# Side-chain replacements in a minibinder against a DUF192 domain-containing protein

The target was a DUF192 domain-containing protein from Rhodobacterales: MVPPFLLLLRSKKLAVFTAVVGTAILSSFNSIAGENCDWEELIIYNGITRQATFCVELATTYSERQQGLMFREDLEINEGMIFVYDQPKPVSFWMKNTSIPLDIIFADGSGTVTKIFKNAVPFSTVSIFGGEQVQYVLEINAGLSKSLGIKVGNILQHRLIGSRN

The starting minibinder was: MLTEKEVEKIAEYLYKNGTKKEVMAFLIELGPQKNFEKLYKKNKKEIKKLLKKFGLDEDMFPMQ

Predicted complex (target, then binder):
């Protein structure tokens, strides 16, 4: 089983790179590990600042969104899953069959973060309501929103996220 | 735990008398039920009518 301890090992990499990375973050799209994402890259902006970069799997169909990260044993610290809806709508999430602790980030049709549910409890079947106008949801390892300074009002950028709907 | 008959009654009531917020609250509670598949299968027609009337779809049920 891949326990929360793996997240701590990933956090050590982040801590080690902080002192070196002041310039390297700007030259690298991978603020966590110093590597670029050469597949489905998602960038989180705070204004013009690249706050964080993730490599994301896509959940664009109903069945993919329903499955999500269920039954996954691990999620690399620089990885996540982006859920894409065809229009802004009310959405709910849960941690059913999900052993990886997650932060769940809800965004509207412009890609603006409107709600962050931190430290979602593994295996919980309690519904997490994301809001009435959600079009994108990003799932990442728990604790990263805090450690990377990801906040409501930040902008998600990905090839599937339009500036308008 | 909700029964199939309770779901039928709630769906009928909400179709006639409910607000969108009340319907969303019901659906958010329905999805986590341990017997959700059975409840949904038995009441599929009524639930789909309810969703359609309020401009909702099956995305109201929790995702992962």
């Amino acid at each position: 089983m891949v326990p929360p301890f793996l997240l701590l090992l990933r956090s050590k990499k982040l801590a080690v790179f902080t002192a070196v990375v002041g310039t390297a973050i700007l030259s690298s799209f991978n603020s966590i590990a110093g590597e670029n994402c050469d597949w489905e890259e998602l960038i989180i902006y705070n204004g013009i600042t690249r706050q964080a970069t993730f490599c994301v799997e896509l959940a664009t169909t109903y069945s993919e969104r329903q499955q999500g990260l269920m039954f996954r044993e691990d999620l690399e610290i620089n990885e996540g899953m982006i859920f894409v809806y065809d229009q802004p709508k009310p959405v709910s999430f849960w941690m059913k069959n999900t052993s990886i602790p997650l932060d769940i980030i809800f965004a509207d049709g412009s890609g603006t973060v409107t709600k962050i549910f931190k430290n979602a409890v593994p295996f919980s079947t309690v519904s997490i309501f994301g809001g009435e106008q959600v079009q994108y949801v990003l799932e990442i390892n728990a604790g990263l929103s805090k450690s990377l300074g990801i906040k409501v009002g930040n902008i998600l950028q990905h090839r599937l996220i339009g500036s308008r709907n | 735990m909700l029964t199939e008959k309770e779901v039928e009654k709630i769906a009928e009531y909400l179709y006639k008398n409910g607000t969108k917020k009340e319907v969303m609250a019901f659906l958010i509670e329905l999805g986590p039920q341990k017997n959700f598949e059975k409840l949904y299968k038995k009441n599929k027609k009524e639930i789909k009518k309810l969703l359609k009337k309020f401009g909702l779809d099956e995305d109201m049920f929790p995702m992962q």

All structures and binding effects described here were predicted by a model, and experiments might show otherwise.

1. The first candidate changed two binder loop residues, Asp59 to Thr and Met63 to His. Their original contacts were unknown, as the starting design could not be placed reliably on the target. The pair was predicted to boost binding, and the candidate became the parent sequence. Thr59 lay against target Tyr85, Lys89 and Val91 and hydrogen-bonded to the backbone of Pro90 and Ser92. His63 settled among target Arg65, Gln66, Tyr85 and Phe93, pairing its backbone with Ser92 and Trp94. Its ring, which can both donate and accept hydrogen bonds, bonded to target Tyr85 and the Ser92 backbone. That plausibly helped, although neither replacement was tested alone here.

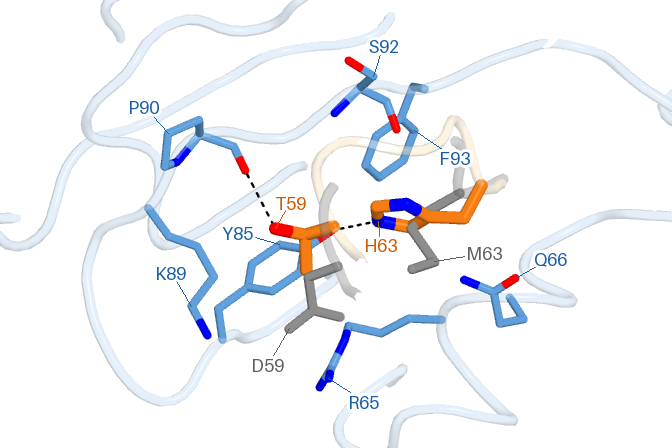
Asp59 to Thr and Met63 to His, with old side chains in gray, new ones in orange, and target residues including Tyr85, Lys89 and Ser92 in blue. Dashes in these pictures mark polar contacts in a single prediction; the text follows the consensus of the predictions, so the two can differ.

2. Binder Leu56 to Ala was combined with Asp57 to Ser. The leucine had touched target Pro90, and the aspartate had formed a salt bridge with target Lys89. This candidate scored far below the parent sequence and was dropped. No reliable binding position emerged, perhaps because a nonpolar contact and a charge pair were removed together.

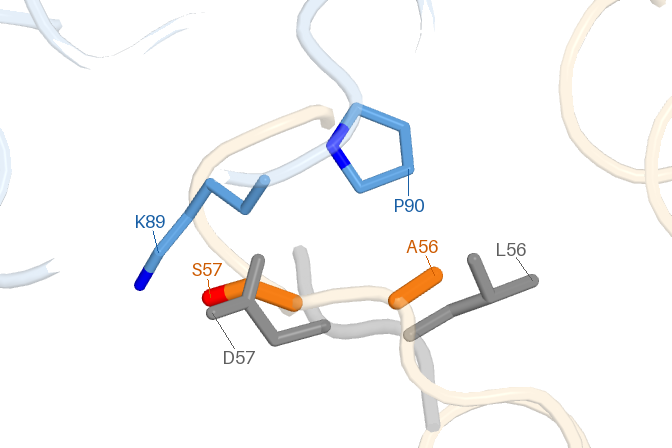
Leu56 to Ala and Asp57 to Ser, overlaid on the parent's pose beside target Lys89 and Pro90.

3. Gln64 to Arg altered the binder's C-terminal residue, which had contacted target Gly68, Met70 and Thr98 and hydrogen-bonded to Thr98 and the Arg65 backbone. The predicted effect was negative, so glutamine stayed. The modelled complex was uncertain, but a longer, positively charged side chain may have fitted poorly so near target Arg65.

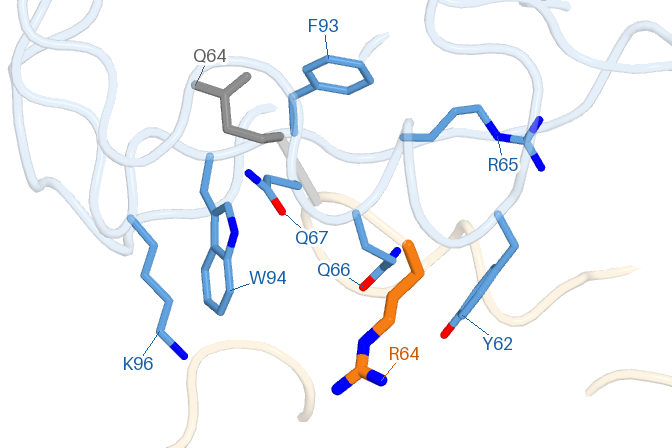
Gln64 to Arg, overlaid on the parent's pose near target Arg65, Gln66 and Trp94.

4. Binder Met60 to Ile replaced a loop residue that had rested against target Pro90 and Phe129, with a backbone hydrogen bond to Ser92. The candidate was predicted to bind far better and became the parent sequence. Ile60 kept the Pro90 and Ser92 interactions but no longer reached Phe129. Binder Met24 gained contact with target Pro90 and binder Pro62 with target Ser127, while binder Thr59 lost target Val91. The stiffer, beta-branched isoleucine may have favored an extended backbone suited to lying along the target's strand.

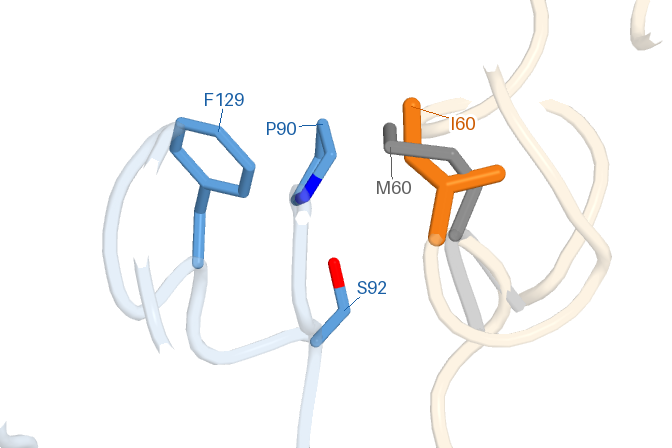
Met60 to Ile, with target Pro90, Ser92 and Phe129.

5. Binder Phe61 to Met came together with His63 to Ser. Phe61 had only grazed target Ser92, whereas His63 had filled the site lined by target Arg65, Gln66, Tyr85 and Phe93. The pair was predicted to diminish binding greatly and was discarded. No dependable complex was obtained. Serine was probably too small to stand in for the histidine ring, though the change at position 61 could also have contributed.

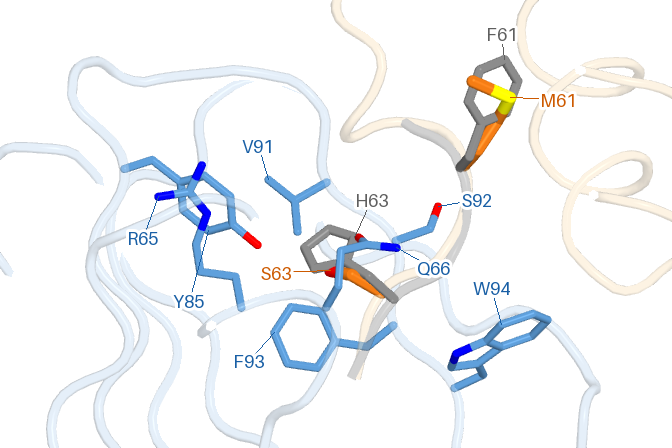
Phe61 to Met and His63 to Ser, with target Arg65, Tyr85, Ser92 and Phe93.

6. Thr59 to Asp restored the binder's starting residue. The threonine had touched target Tyr85 and Lys89 and hydrogen-bonded to the backbone of Pro90 and Ser92. Predicted binding was essentially unchanged, and the parent sequence kept Thr59. Asp59 formed salt bridges with target Arg65 and Lys89 but lost the Pro90 bond, while binder Glu58 and Gln64 picked up contacts. The new charge pairs may only have offset the lost bond and the cost of stripping water from a carboxylate. This also suggested that His63 had driven the first candidate's gain.

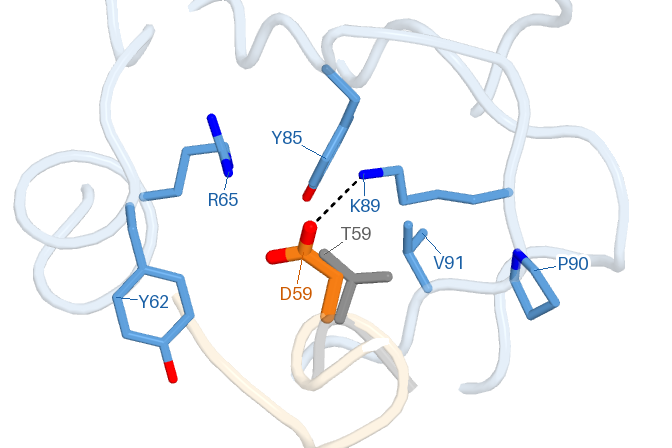
Thr59 to Asp, with target Arg65, Tyr85, Lys89 and Pro90.

7. The next candidate carried binder Ile60 to Gln and Gln64 to Asp. Ile60 had leaned on target Pro90, while Gln64 had met target Gly68 and Glu139 and hydrogen-bonded to Thr98 and Arg65. It underperformed severely in silico and was set aside, with no trustworthy placement on the target. Possible causes were a polar side chain against the proline and repulsion between the new aspartate and target Glu139.

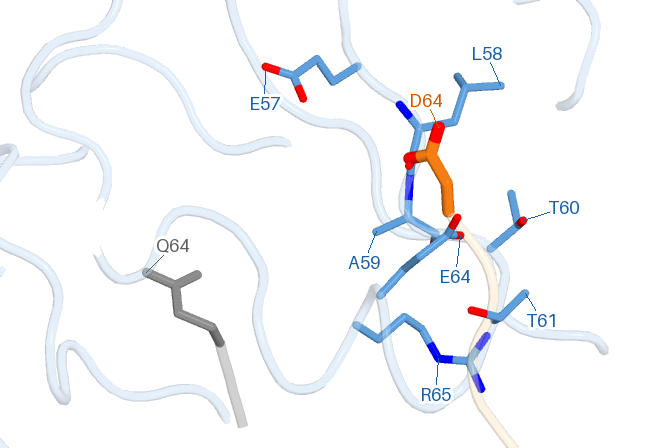
Gln64 to Asp, overlaid on the parent's pose near target Thr61, Glu64 and Arg65.

8. Binder His63 to Phe exchanged one aromatic ring for another. The histidine side chain had hydrogen-bonded to target Tyr85 and the Ser92 backbone. The predicted effect was strongly negative, and His63 was retained. The binder's position was too uncertain to read contacts from, but phenylalanine is larger and lacks ring nitrogens, so the site appeared to need more than aromatic character.

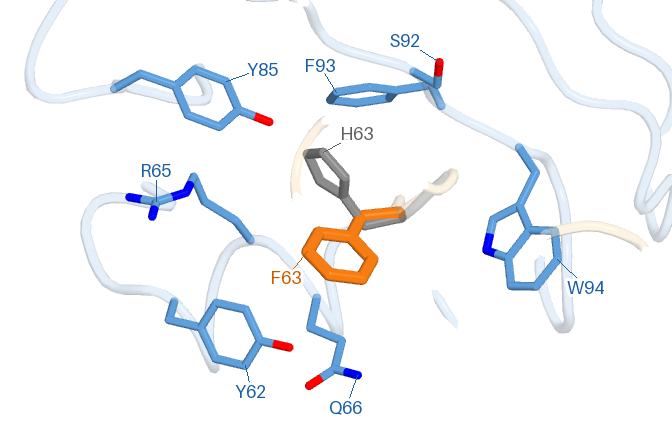
His63 to Phe, with target Gln66, Tyr85, Ser92 and Phe93.

9. Binder Ile60 to Trp put a double ring where isoleucine had touched target Pro90 and bonded through its backbone to Ser92. The candidate was predicted to bind far worse, so Ile60 remained. It had no well-defined bound arrangement. Tryptophan may have been too bulky to let the loop lie close to the target's strand.

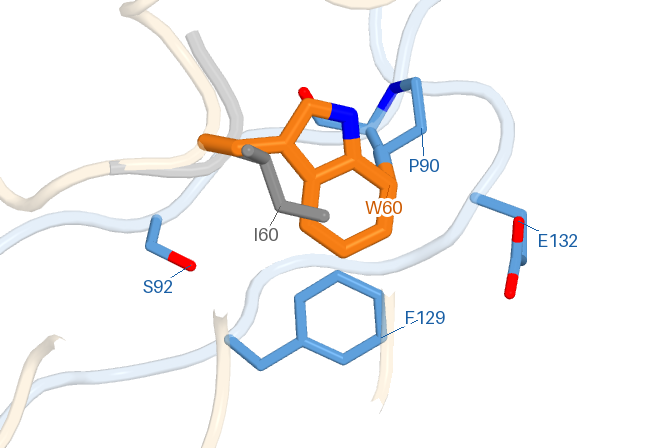
Ile60 to Trp, with target Pro90, Ser92, Phe129 and Glu132.

10. Gly31 to Val added a side chain in the binder's second helix, where glycine had made only glancing contact with target Trp94. It scored far below the parent sequence and was not kept. Val31 reached target Ser127, a new contact that did not explain the loss. One possibility was that the end of this helix needed a backbone shape that glycine adopts easily and valine does not.

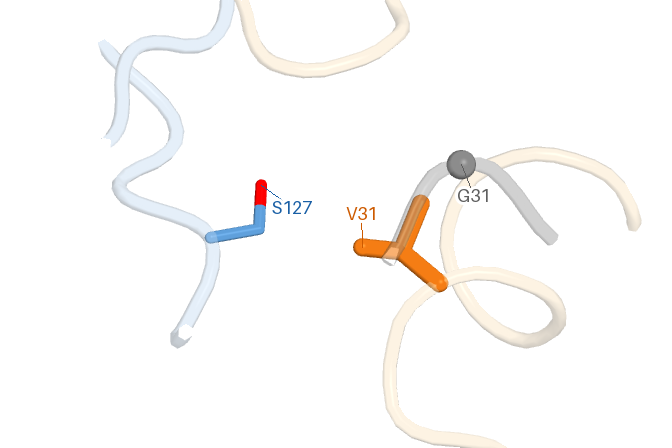
Gly31 to Val, with target Ser127.

11. In the same binder helix, Ile28 to Leu reshaped a residue that had sat against target Phe129. This candidate outperformed the parent sequence in silico and took its place. Leu28 touched the same phenylalanine, so the gain did not come from a new partner at this position. Leucine branches farther from the backbone, which generally suits helices and may also have fitted the aromatic ring better.

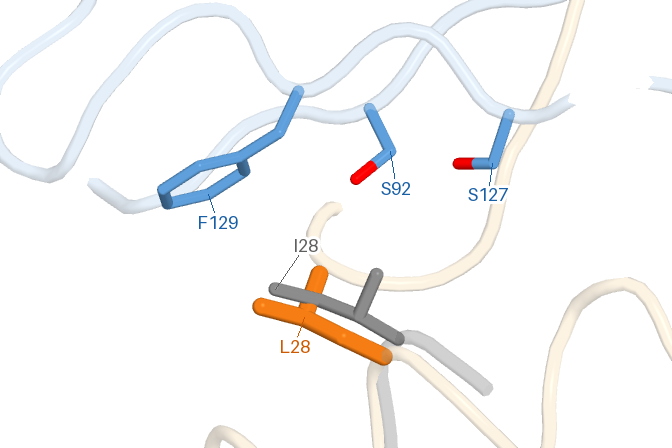
Ile28 to Leu, with target Ser92, Ser127 and Phe129.

12. Binder Pro32 to Asp was paired with Phe61 to Val. Pro32, just past the second helix, had contacted target Ser127, and Phe61 had brushed target Ser92. The replacements were predicted to diminish binding sharply, and neither was carried forward. The binder could not be positioned with confidence. Losing the rigid proline, the large aromatic ring or both may have loosened its loops.

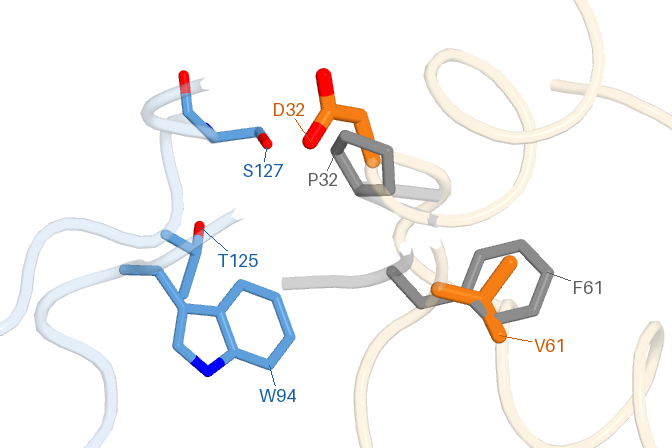
Pro32 to Asp and Phe61 to Val, overlaid on the parent's pose near target Trp94, Thr125 and Ser127.

13. Binder Pro62 to Leu changed a residue nestled against target Ser92, Phe93, Trp94 and Ser127. The candidate was predicted to bind much worse and was rejected. It gave no reliable complex. Proline probably offered both a compact surface and a restrained backbone that positioned neighboring His63, and leucine would have reproduced neither.

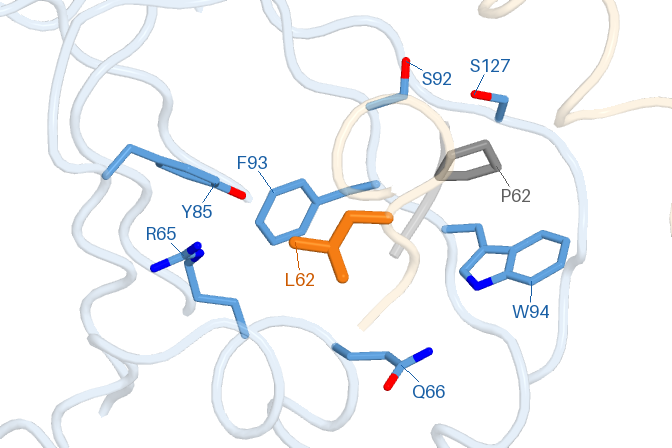
Pro62 to Leu, with target Ser92, Phe93, Trp94 and Ser127.

14. Binder His63 to Phe appeared again, now in the parent sequence containing Leu28. The histidine had still been enclosed by target Arg65, Gln66, Tyr85 and Phe93, with hydrogen bonds to Tyr85, Ser92 and Trp94. The candidate scored far lower and was dropped. This time contacts could be read: Phe63 touched only target Trp94 and made none of those bonds. Binder Glu37 gained a salt bridge with target Lys96, but binder Met24, Leu56 and Gln64 each lost an interaction. The nonpolar ring had apparently left the histidine's site and shifted the wider interface.

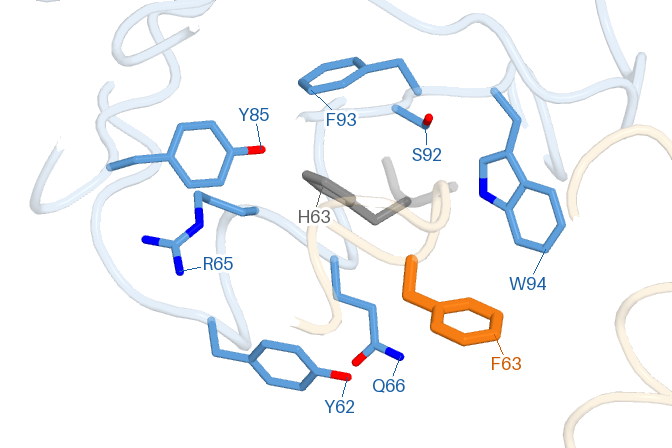
His63 to Phe, with target Arg65, Tyr85, Phe93 and Trp94.

15. Phe61 to Tyr added a hydroxyl to a binder ring that had scarcely reached target Ser92. The predicted effect was large and negative, so Phe61 stayed. Tyr61 made equally little contact. Binder Met24 lost target Phe129, binder Leu56 lost target Pro90, and binder Gln64 lost its backbone bond to target Arg65 while gaining contact with Gln67 and Met70. The direct contacts did not account for the result, but Phe61 may have supported the binder's own shape in a way that tolerated little change.

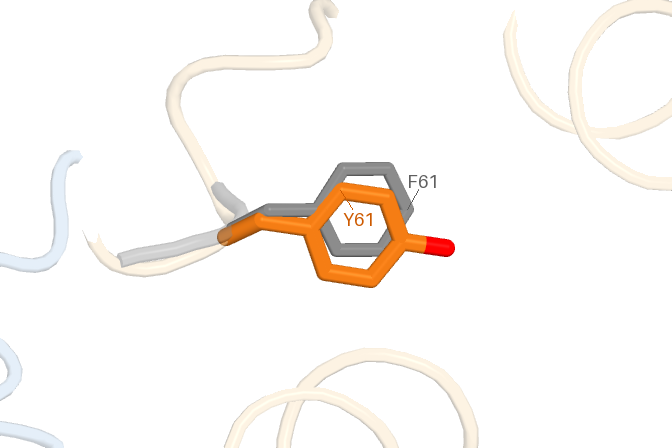
Phe61 to Tyr, with no target residue near enough to be drawn.

16. Binder His63 to Gln put a flexible amide in place of the ring that had hydrogen-bonded to target Tyr85 and Ser92. The candidate underperformed in silico, and histidine was kept. Gln63 preserved the backbone pairing with target Ser92 and Trp94 and the Phe93 contact, but lost both side-chain hydrogen bonds and the contacts with Arg65, Gln66 and Tyr85. The penalty was smaller than for phenylalanine, suggesting that a polar residue of similar reach could hold the backbone in place without filling the site as histidine did.

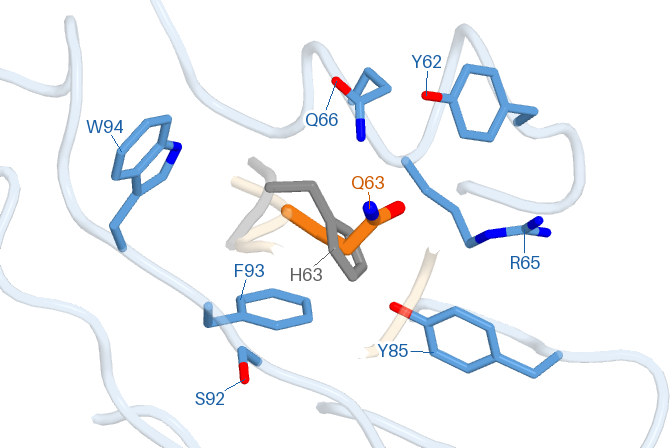
His63 to Gln, with target Tyr85, Ser92, Phe93 and Trp94.

17. Binder Met24 to Leu was combined with Thr59 to Asp. Met24, in the second helix, had spanned target Pro90, Phe129 and Glu132, while Thr59 had lain against target Tyr85 and Lys89. The pair was predicted to diminish binding and was not adopted. Leu24 no longer touched Phe129, although binder Ile60 now did, and Asp59 again formed salt bridges with target Arg65 and Lys89. Binder Ile60 lost its backbone bond to target Pro90, and binder Pro62 lost target Ser127. Because Asp59 alone had been neutral in an earlier parent sequence, the shorter reach of Leu24 was the likelier cause.

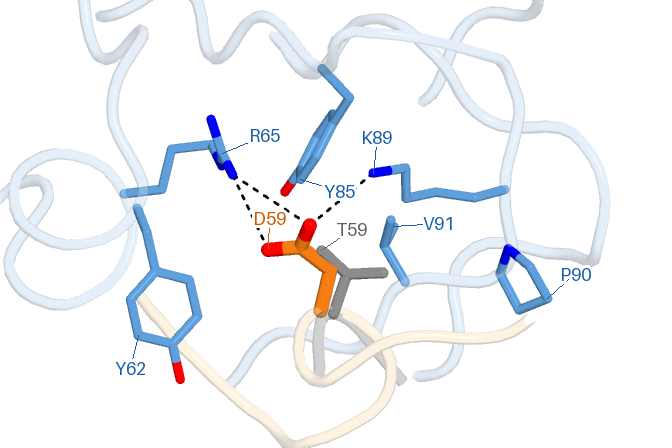
Thr59 to Asp, with target Tyr62, Arg65, Tyr85 and Lys89.

18. Binder Thr59 to Tyr and Gln64 to Arg enlarged two side chains. Thr59 had sat by target Tyr85 and Lys89, and Gln64 had fitted among target Gly68, Phe83, Phe93 and Glu139, hydrogen-bonding to Thr98 and Glu139. The candidate scored far below the parent sequence, which was retained. No dependable placement was found. Arg64 had already been unfavorable alone, and the bulky tyrosine may have added crowding.

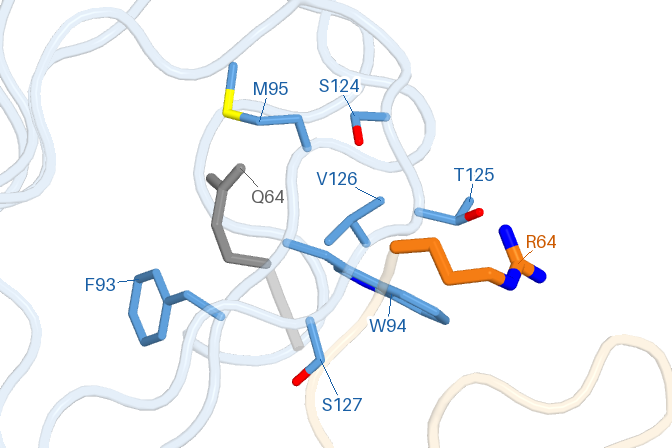
Gln64 to Arg, overlaid on the parent's pose near target Phe93, Trp94 and Ser127.

The best design overall was candidate 11: MLTEKEVEKIAEYLYKNGTKKEVMAFLLELGPQKNFEKLYKKNKKEIKKLLKKFGLDETIFPHQ

It carried Ile28 to Leu, Asp59 to Thr, Met60 to Ile and Met63 to His. It was predicted to bind far better than the starting design, and its interface was modelled with confidence.

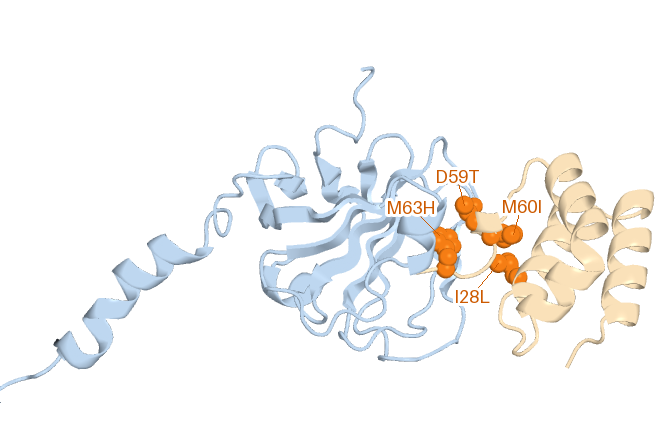
The whole final complex, with the target in pale blue, the binder in pale orange and the side chains that differ from the start as orange spheres.

The predictions favored a binder whose C-terminal loop ran along target Pro90 to Trp94, held by backbone hydrogen bonds from binder positions 59, 60 and 63. The clearest side-chain preference was histidine at 63, whose polar ring reached target Tyr85 and Ser92. Position 60 did best with a compact, branched hydrophobic residue against target Pro90, position 62 with proline, and position 64 with a neutral amide bonding to target Thr98 and Glu139. Position 59 accepted threonine or aspartate. Binder Leu56 and Asp57, tested only together, supplied a nonpolar contact with target Pro90 and a negative charge beside target Lys89.

In the binder's second helix, the predictions favored leucine at 28 and probably the long methionine at 24, both against target Phe129. They also favored keeping binder Gly31 and Phe61, despite how little either touched the target. The replacements to avoid were phenylalanine or glutamine at 63, tryptophan at 60, leucine at 62, arginine at 64, valine at 31 and tyrosine at 61. Added bulk and extra salt bridges brought no predicted gain, and the preferred side chains were those that appeared to keep the loop closely paired with the target's strand.